# Antibody substitutions against a Myxococcales four-helix bundle

## The starting interface

The starting design was an antibody Fv lying across the helices of a four-helix bundle protein from a Myxococcales bacterium, possibly one domain of the full protein. All structures and changes in binding described here were predicted, not measured.

Target: MRSSLHRLDAYAIGRQFLVELDKALVNAPRSRDVTQAKDAAASVLRNIAEANVTGGPDRARRFQIALNEASECTACLEILELRGVLSGEPLDGLYGLNDRQRATLWPLSRKR

Starting Fv: VH: QVQLQQSGPELVRPGASVKMSCKASGYTFTFYLIHWVKQRPGQALEWIGMIDADTGDTTLNQKFRGKATLNVDKSSNTAYMQLSSLTSEDSAVYYCARGSYFGAYWGQGTTLTVSS VL: DIQMTQSPASLSASVGETVTITCRASENIGTRLTWYQQKQGKSPQLLVYNANIRKEGVPSRFSGSGSGTQFSLKINSLQPEDFGGYFCQHIYNVPLTFGGGTKLEVK

Backbone model:
Amino acid sequence: MRSSLHRLDAYAIGRQFLVELDKALVNAPRSRDVTQAKDAAASVLRNIAEANVTGGPDRARRFQIALNEASECTACLEILELRGVLSGEPLDGLYGLNDRQRATLWPLSRKR
Amino acid sequence: QVQLQQSGPELVRPGASVKMSCKASGYTFTFYLIHWVKQRPGQALEWIGMIDADTGDTTLNQKFRGKATLNVDKSSNTAYMQLSSLTSEDSAVYYCARGSYFGAYWGQGTTLTVSS
Amino acid sequence: DIQMTQSPASLSASVGETVTITCRASENIGTRLTWYQQKQGKSPQLLVYNANIRKEGVPSRFSGSGSGTQFSLKINSLQPEDFGGYFCQHIYNVPLTFGGGTKLEVK
């Protein structure tokens, strides 16, 4: 049986972002910037999972860490755009998912 | 081609409610937030709020709590905004926008006129 | 709420001139700032996002700069189609507030 983590919207959006990122990068040349983007996307998921099992006042602080990692994903996409690795509707979709993820994480990081 | 097609102009009386629509096409609707924005004639834009096109989760500007209600229908790729208890201050053009970081796509606007 | 103070409110200039429009945020918003153009009776059109990245198709005479609390949109060598409204918006946190706008008019 899947845990309550899989019912959390922030986690579901993060999984979708990682899947769509991997699709958009399937033919990208290997680079540090590509690796960093994939690592940041995975890091969001790990931090949400850690926050989800944290209780009390510290829970909001841990969701803030996840939100910071989601903001790093934004920066990674910008770098890939500037270098010409990502463009067009695939990139727009990744920005869209990232925005939804940050919007979902924001209120979780504010509950102290 | 990405398009956001908004419903036509509305003329309503004070105290009534109105529901306007924003139909999306040309992209994966559920990947994005949809934002709603108000612009009174000759005035600055005001952010009303946003809705997650997949989950239906909403975030409203506190100024519009009790005034605006946001909804989506995923099966028709359409976002809706309802405005209640209308006054002349609600007379404006209302835009939807495919949200996020870019805000690159806006509907054409729906003009609401509230008069007696 | 984060306040966006945009200046000037109106600006007269001739074709070929260079103009600069500024926005100041009441709090540090990093680079989470967008610039829009709005012609009379039309929807806003995105020019610049993340403070300094031009949207695809936007002419290179438009450039954004700044971070933190101070931001500028510069338009080099104005063209006739550049006259109209301009405004900034922060997307740092909710509510996503807009600057008051700048009306750029032909002299």
């Amino acid at each position: 049986m899947r845990s309550s983590l899989h019912r959390l919207d922030a986690y579901a959006i993060g999984r979708q972002f990682l899947v769509e990122l991997d699709k958009a990068l399937v033919n990208a040349p290997r680079s540090r910037d590509v690796t960093q983007a994939k690592d940041a996307a995975a890091s969001v998921l790990r931090n949400i999972a850690e926050a989800n099992v944290t209780g009390g006042p510290d829970r909001a602080r841990r969701f803030q860490i996840a939100l910071n990692e989601a903001s790093e994903c934004t920066a990674c996409l910008e770098i890939l755009e500037l270098r010409g690795v990502l463009s067009g509707e695939p990139l727009d979709g990744l920005y869209g998912l990232n925005d939804r993820q940050r919007a979902t994480l924001w209120p979780l990081s504010r509950k102290r | 081609q990405v398009q956001l097609q908004q419903s036509g102009p509305e003329l309503v009386r004070p105290g009534a409610s109105v529901k306007m629509s924003c139909k999306a096409s040309g992209y994966t609707f559920t990947f994005y937030l949809i934002h709603w924005v108000k612009q009174r004639p000759g005035q600055a834009l005001e952010w009303i709020g946003m809705i997650d096109a997949d989950t239906g989760d909403t975030t409203l500007n506190q100024k519009f709590r009790g005034k605006a209600t946001l909804n989506v229908d995923k099966s028709s790729n359409t976002a809706y905004m309802q405005l209640s208890s209308l006054t002349s201050e609600d007379s404006a053009v209302y835009y939807c926008a495919r949200g996020s970081y870019f805000g690159a796509y806006w509907g054409q606007g729906t003009t609401l006129t509230v008069s007696s | 709420d984060i306040q966006m103070t945009q200046s000037p409110a109106s600006l007269s200039a001739s074709v070929g001139e260079t103009v600069t429009i500024t926005c100041r945020a009441s709090e540090n918003i990093g680079t989470r700032l967008t610039w829009y153009q709005q012609k009379q009776g039309k929807s806003p059109q995105l020019l610049v996002y993340n403070a300094n990245i031009r949207k695809e198709g936007v002419p290179s005479r438009f450039s954004g700069s700044g971070s933190g609390t101070q931001f500028s949109l510069k338009i080099n060598s104005l063209q006739p189609e550049d006259f109209g409204g301009y405004f900034c918006q922060h997307i740092y946190n909710v509510p996503l507030t807009f600057g008051g706008g700048t009306k750029l008019e032909v002299k």

Numbering is sequential along each chain. HC and LC mark the antibody's heavy and light chains, and residues without a prefix belong to the target.

HC Phe31 and HC Tyr32 lay over Gly93 and its neighbours, while HC Asp52 and HC Asp54 paired with Arg100. In CDR-H3, HC Arg98 met Glu89 and Asp92, and HC Tyr101 and HC Phe102 packed against Tyr95. The light chain reached Glu78, Glu81 and Trp106.

Each variant was built on and compared with the best design so far, called the template. Its substitutions were carried forward only if it became the new template.

## The light-chain edge and the heavy-chain loops

The first variant was LC Arg32→Tyr/LC Asn93→Arg. LC Arg32 had sat near the like-charged Arg102, and LC Asn93 against Trp106. Predicted affinity fell sharply. The tyrosine only grazed Ser71 and Arg102, and the new arginine hardly reached Trp106. Any relief of repulsion may have been outweighed by the lost tryptophan packing.

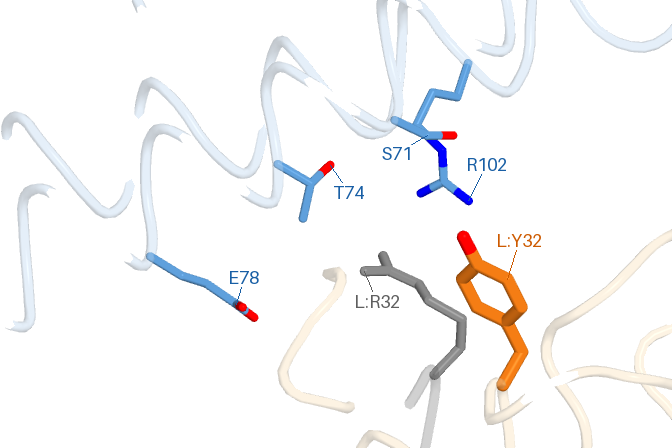
LC Arg32→Tyr near Ser71 and Arg102, with the old side chain gray, the new one orange and target residues blue. These views use one predicted model apiece and draw its polar contacts as dashes; the text follows the consensus of the predictions, so the two can differ.

In HC Phe31→Ile/HC Gly99→Ala, the original phenylalanine had packed against Glu20, Gly93 and Leu97, with a backbone hydrogen bond to Leu97; the glycine had brushed Asp99. Computed binding went down steeply. Isoleucine kept the Gly93 and Leu97 packing but lost Glu20 and the hydrogen bond, while alanine added no contact. Elsewhere, HC Arg98 released Glu89 and LC Val94 met Trp106. A branched side chain may cover this surface less well than a flat ring.

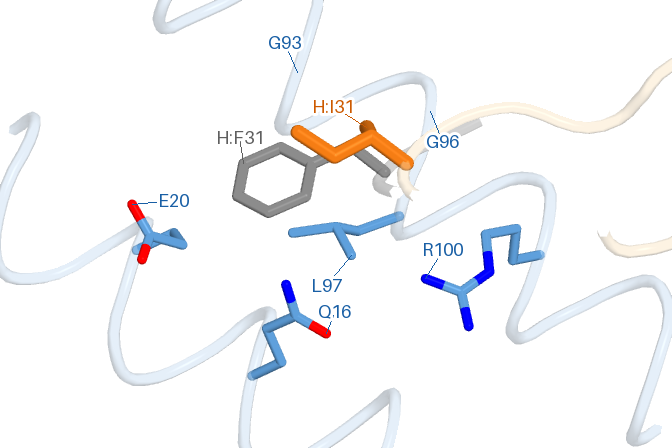
HC Phe31→Ile beside Glu20, Gly93 and Leu97.

HC Arg98→Asn/LC Asn93→Arg replaced the salt-bridge partner of Glu89 and Asp92, along with the residue against Trp106. The variant was a far poorer predicted binder. It could not be placed reliably on the target, so its contacts were unknown. A short, neutral asparagine cannot form salt bridges, although LC Arg93 may also have contributed.

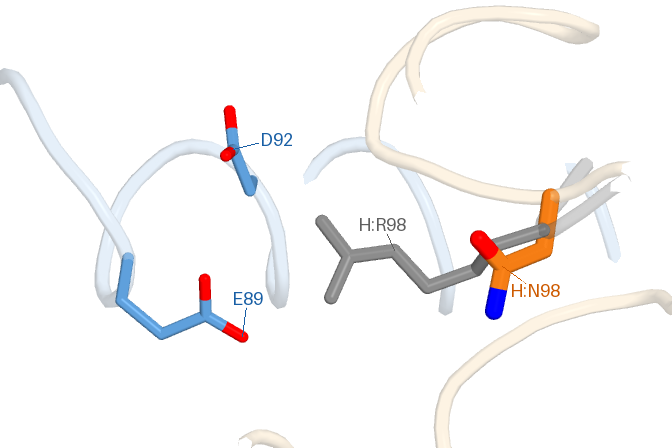
HC Arg98→Asn near Glu89 and Asp92, overlaid on the template's pose.

HC Thr30→Glu/LC Tyr49→Asn changed a residue whose backbone hydrogen-bonded to Arg100 and a framework tyrosine that hydrogen-bonded to Glu81. Predicted affinity fell. The glutamate preserved the backbone bond without gaining a salt bridge. The asparagine made no lasting contact, and LC Asn50 stopped packing on Glu78. Asparagine was probably too short to reach Glu81.

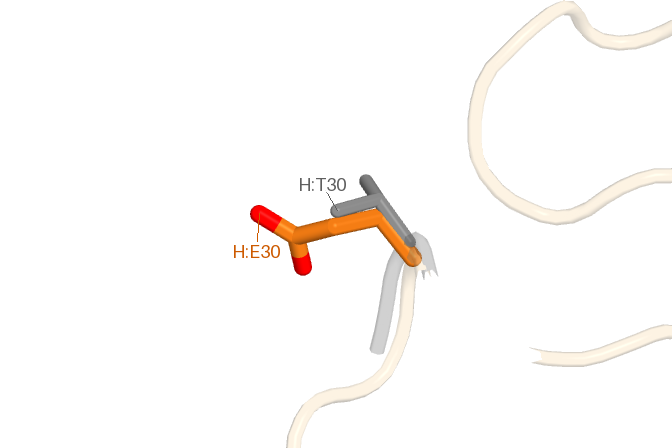
HC Thr30→Glu, with no target residue near enough to be drawn.

## The Gly93–Leu97 surface, Arg100 and Glu78

HC Phe31→Tyr/HC Tyr105→Gln altered the ring over Gly93 and Leu97 and a CDR-H3 residue that had only skimmed Asp92. The pair was predicted to be very harmful, and the model found no dependable binding arrangement. The added hydroxyl may have fitted poorly, or HC Tyr105 may have been supporting its loop.

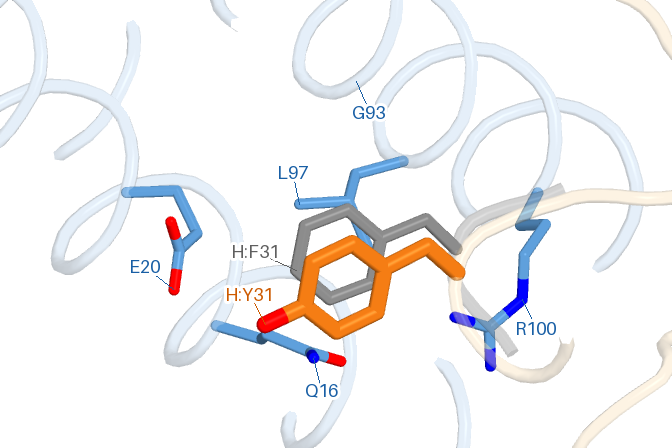
HC Phe31→Tyr near Glu20, Gly93 and Leu97, superimposed on the template's pose.

In HC Tyr27→His/HC Asp54→Trp, the tyrosine had lightly touched Glu89 and the aspartate had formed a salt bridge with Arg100. Computed binding dropped substantially, and the Fv's position became uncertain. Tryptophan may have crowded the space beside Arg100, while histidine could have unsettled CDR-H1.

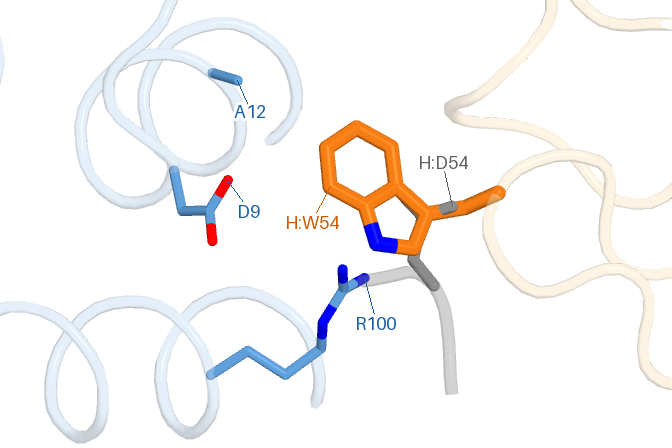
HC Asp54→Trp with Asp9, Ala12 and Arg100.

HC Thr30→Trp/HC Phe31→Lys changed adjacent residues whose backbones bonded to Arg100 and Leu97, the second also packing on Glu20, Gly93 and Leu97. Predicted affinity fell a long way. Tryptophan kept the Arg100 bond and packed on Leu97, but lysine made only glancing contacts and no salt bridge with Glu20. HC Asp54 gained packing on Arg100, LC Val94 took over from LC Asn93 at Trp106, and HC Arg98 lost Glu89. The new contacts apparently could not make up for the missing phenyl ring.

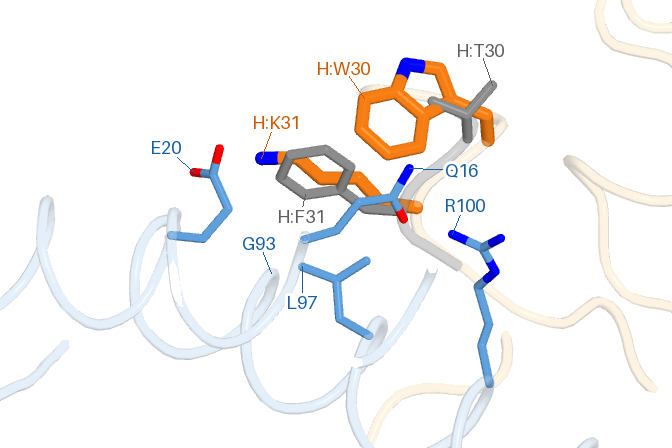
HC Thr30→Trp/HC Phe31→Lys beside Glu20, Gly93, Leu97 and Arg100.

HC Phe31→Asp/LC Asn50→Tyr replaced the same ring together with an asparagine that packed against and hydrogen-bonded to Glu78. This was a much poorer predicted binder, with no trustworthy pose. Aspartate would bring negative charge near Glu20 and leave Leu97 less covered, and tyrosine may have been too large beside Glu78.

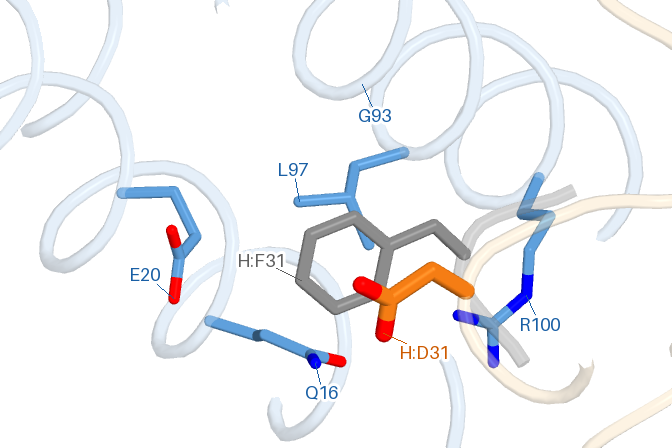
HC Phe31→Asp near Glu20 and Leu97, laid over the template's pose.

HC Asp52→Tyr/LC Asn50→Arg exchanged a residue that packed and salt-bridged with Arg100, and again the partner of Glu78. Computed binding went far down, and no convincing complex emerged. Arginine might have complemented Glu78, but its own effect could not be separated from the loss of the acid beside Arg100.

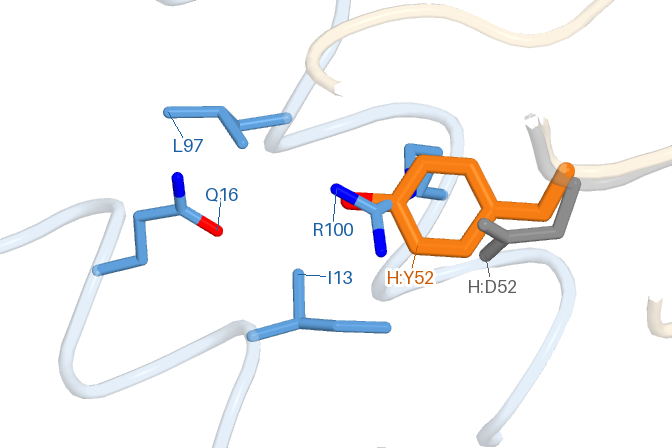
HC Asp52→Tyr near Leu97 and Arg100, shown on the template's pose.

HC Thr30→Trp/HC Tyr32→Leu combined a change at the Arg100 backbone contact with one at a tyrosine that packed on Asp92, Gly93 and Gly96 and hydrogen-bonded to Glu89 and the Gly93 backbone. The combination was predicted to be strongly harmful, leaving the binding geometry unresolved. Glycines expose the helix backbone, a shallow surface that probably suits a ring better than leucine.

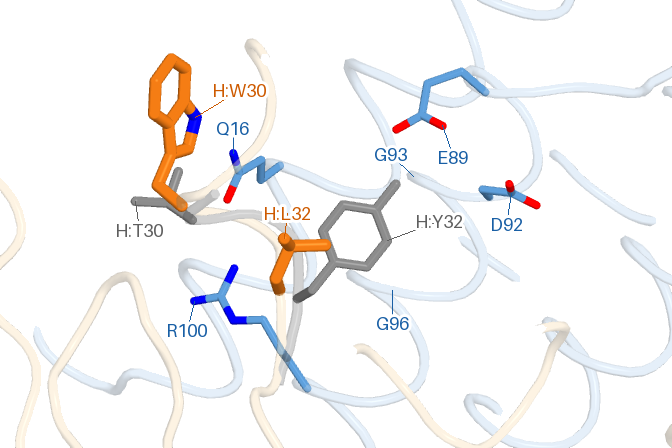
HC Thr30→Trp/HC Tyr32→Leu near Gly93, Gly96 and Arg100, overlaid on the template's pose.

HC Thr30→Leu/HC Phe31→Tyr revisited the neighbours that held Arg100 and the Glu20, Gly93 and Leu97 patch. Predicted affinity fell heavily, again without a reliable pose. Both variants carrying HC Tyr31 had now behaved this way, suggesting little tolerance for the hydroxyl, though neither tested it alone.

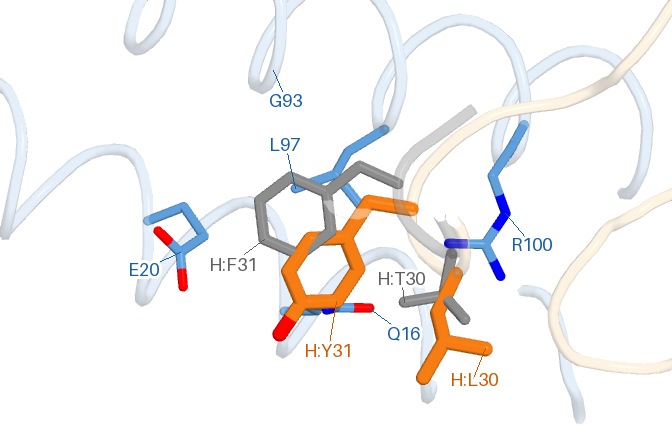
HC Thr30→Leu/HC Phe31→Tyr near Glu20, Leu97 and Arg100, placed on the template's pose.

## CDR-H2 and CDR-L2

In HC Asp54→Gly/LC Ile53→Arg, the aspartate had paired with Arg100 and the isoleucine had rested against Glu78. Computed binding went up, and this variant became the template. LC Arg53 formed a salt bridge with Glu81 and packed on Leu82, while the glycine scarcely touched Arg100. HC Phe31 gained packing on Gln16 and HC Thr55 on Asp9; LC Asn50 lost its packing on Glu78 and LC Asn93 its packing on Trp106.

Arginine plausibly suited this patch by offering both a positive charge and a long aliphatic stem, though the glycine may also have helped the loop settle. The HC Asp54 salt bridge was evidently dispensable here, so bulk was a likelier problem for the earlier tryptophan.

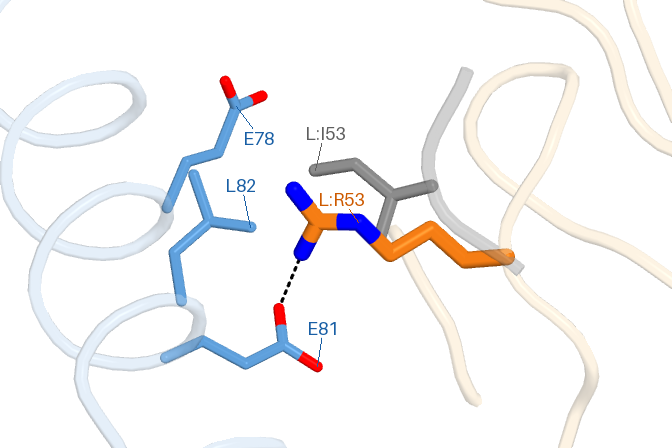
LC Ile53→Arg beside Glu78, Glu81 and Leu82.

## The Gly93–Gly96 surface and the rim

HC Tyr32→Gly/HC Asp52→Asn removed the side chain covering Asp92, Gly93 and Gly96 and neutralized the remaining salt-bridge partner of Arg100. The result was a far poorer predicted binder whose placement was uncertain. Either the lost packing or the lost charge could have accounted for this.

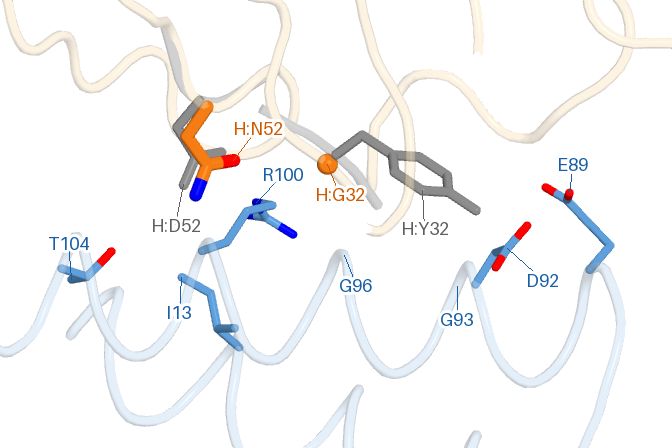
HC Tyr32→Gly/HC Asp52→Asn near Gly93, Gly96 and Arg100, superimposed on the template's pose.

HC Tyr32→Phe/LC Asn93→His changed the same tyrosine, with its hydrogen bonds to Glu89 and Gly93, and an asparagine that no longer made steady contact. Predicted affinity rose, and both substitutions entered the template. Phenylalanine lost the hydrogen bonds but kept the packing on Asp92, Gly93 and Gly96. Histidine packed against Trp106, and HC Phe31 left Gln16. The ring at HC position 32 thus seemed to matter more than its hydroxyl. The restored Trp106 contact may have supplied the gain, but the two substitutions were not separated.

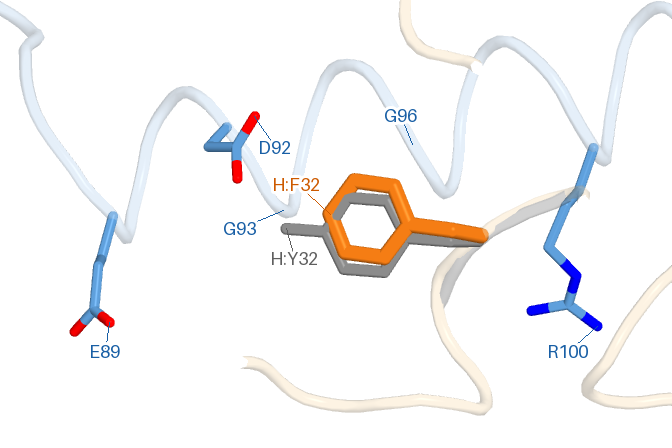
HC Tyr32→Phe beside Glu89, Asp92, Gly93 and Gly96.

In HC Thr55→Trp/LC Arg32→Gln, the threonine had packed on Asp9 and the arginine had remained near Arg102. Computed binding went down sharply. Tryptophan extended its packing to Ala12 and Ile13, and glutamine just brushed Arg102. These contacts did not explain the decline. Both replacements of LC Arg32 accompanied large losses, so it may have had a role not evident from its contacts.

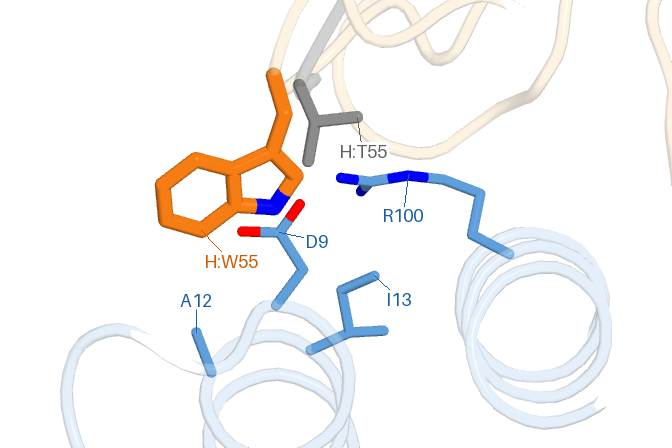
HC Thr55→Trp beside Asp9, Ala12 and Ile13.

## What the target wants from a binder

The best design carried HC Tyr32→Phe/HC Asp54→Gly/LC Ile53→Arg/LC Asn93→His. It was a far better predicted binder than the starting Fv, with a confidently modelled interface.

Final Fv: VH: QVQLQQSGPELVRPGASVKMSCKASGYTFTFFLIHWVKQRPGQALEWIGMIDAGTGDTTLNQKFRGKATLNVDKSSNTAYMQLSSLTSEDSAVYYCARGSYFGAYWGQGTTLTVSS VL: DIQMTQSPASLSASVGETVTITCRASENIGTRLTWYQQKQGKSPQLLVYNANRRKEGVPSRFSGSGSGTQFSLKINSLQPEDFGGYFCQHIYHVPLTFGGGTKLEVK

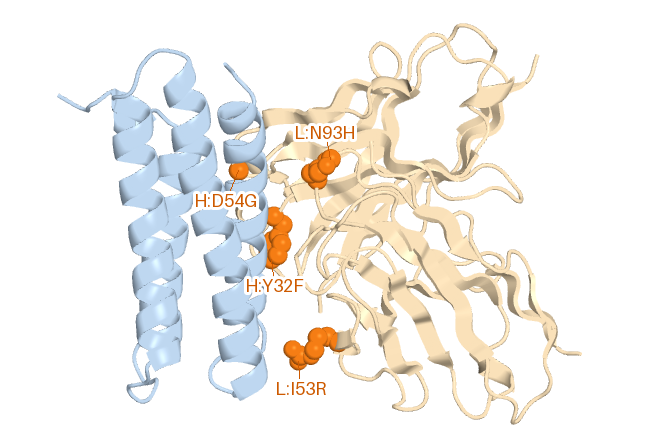
The final complex, with the target pale blue, the binder pale orange and side chains that differ from the start as orange spheres.

The predictions favored flat, nonpolar rings at HC positions 31 and 32, covering Gly93, Gly96 and Leu97. Around these they favored complementary charges: HC Asp52 against Arg100, HC Arg98 against Asp92 and LC Arg53 against Glu81. LC Tyr49 and LC Asn50 supplied hydrogen bonds to Glu81 and Glu78, a compact ring at LC position 93 suited Trp106, and HC position 54 needed no side chain. HC Leu33, HC Tyr101 and HC Phe102 also packed at the interface but were never varied.

The predictions argued against replacing HC Phe31, removing the ring at HC position 32, neutralizing HC Asp52 or HC Arg98, and shortening LC Tyr49. They also disfavored large side chains at HC positions 30, 54 and 55 or LC position 50, arginine at LC position 93, and replacing LC Arg32 merely to relieve apparent repulsion. Because every variant carried two substitutions, these preferences remain inferences from pairs.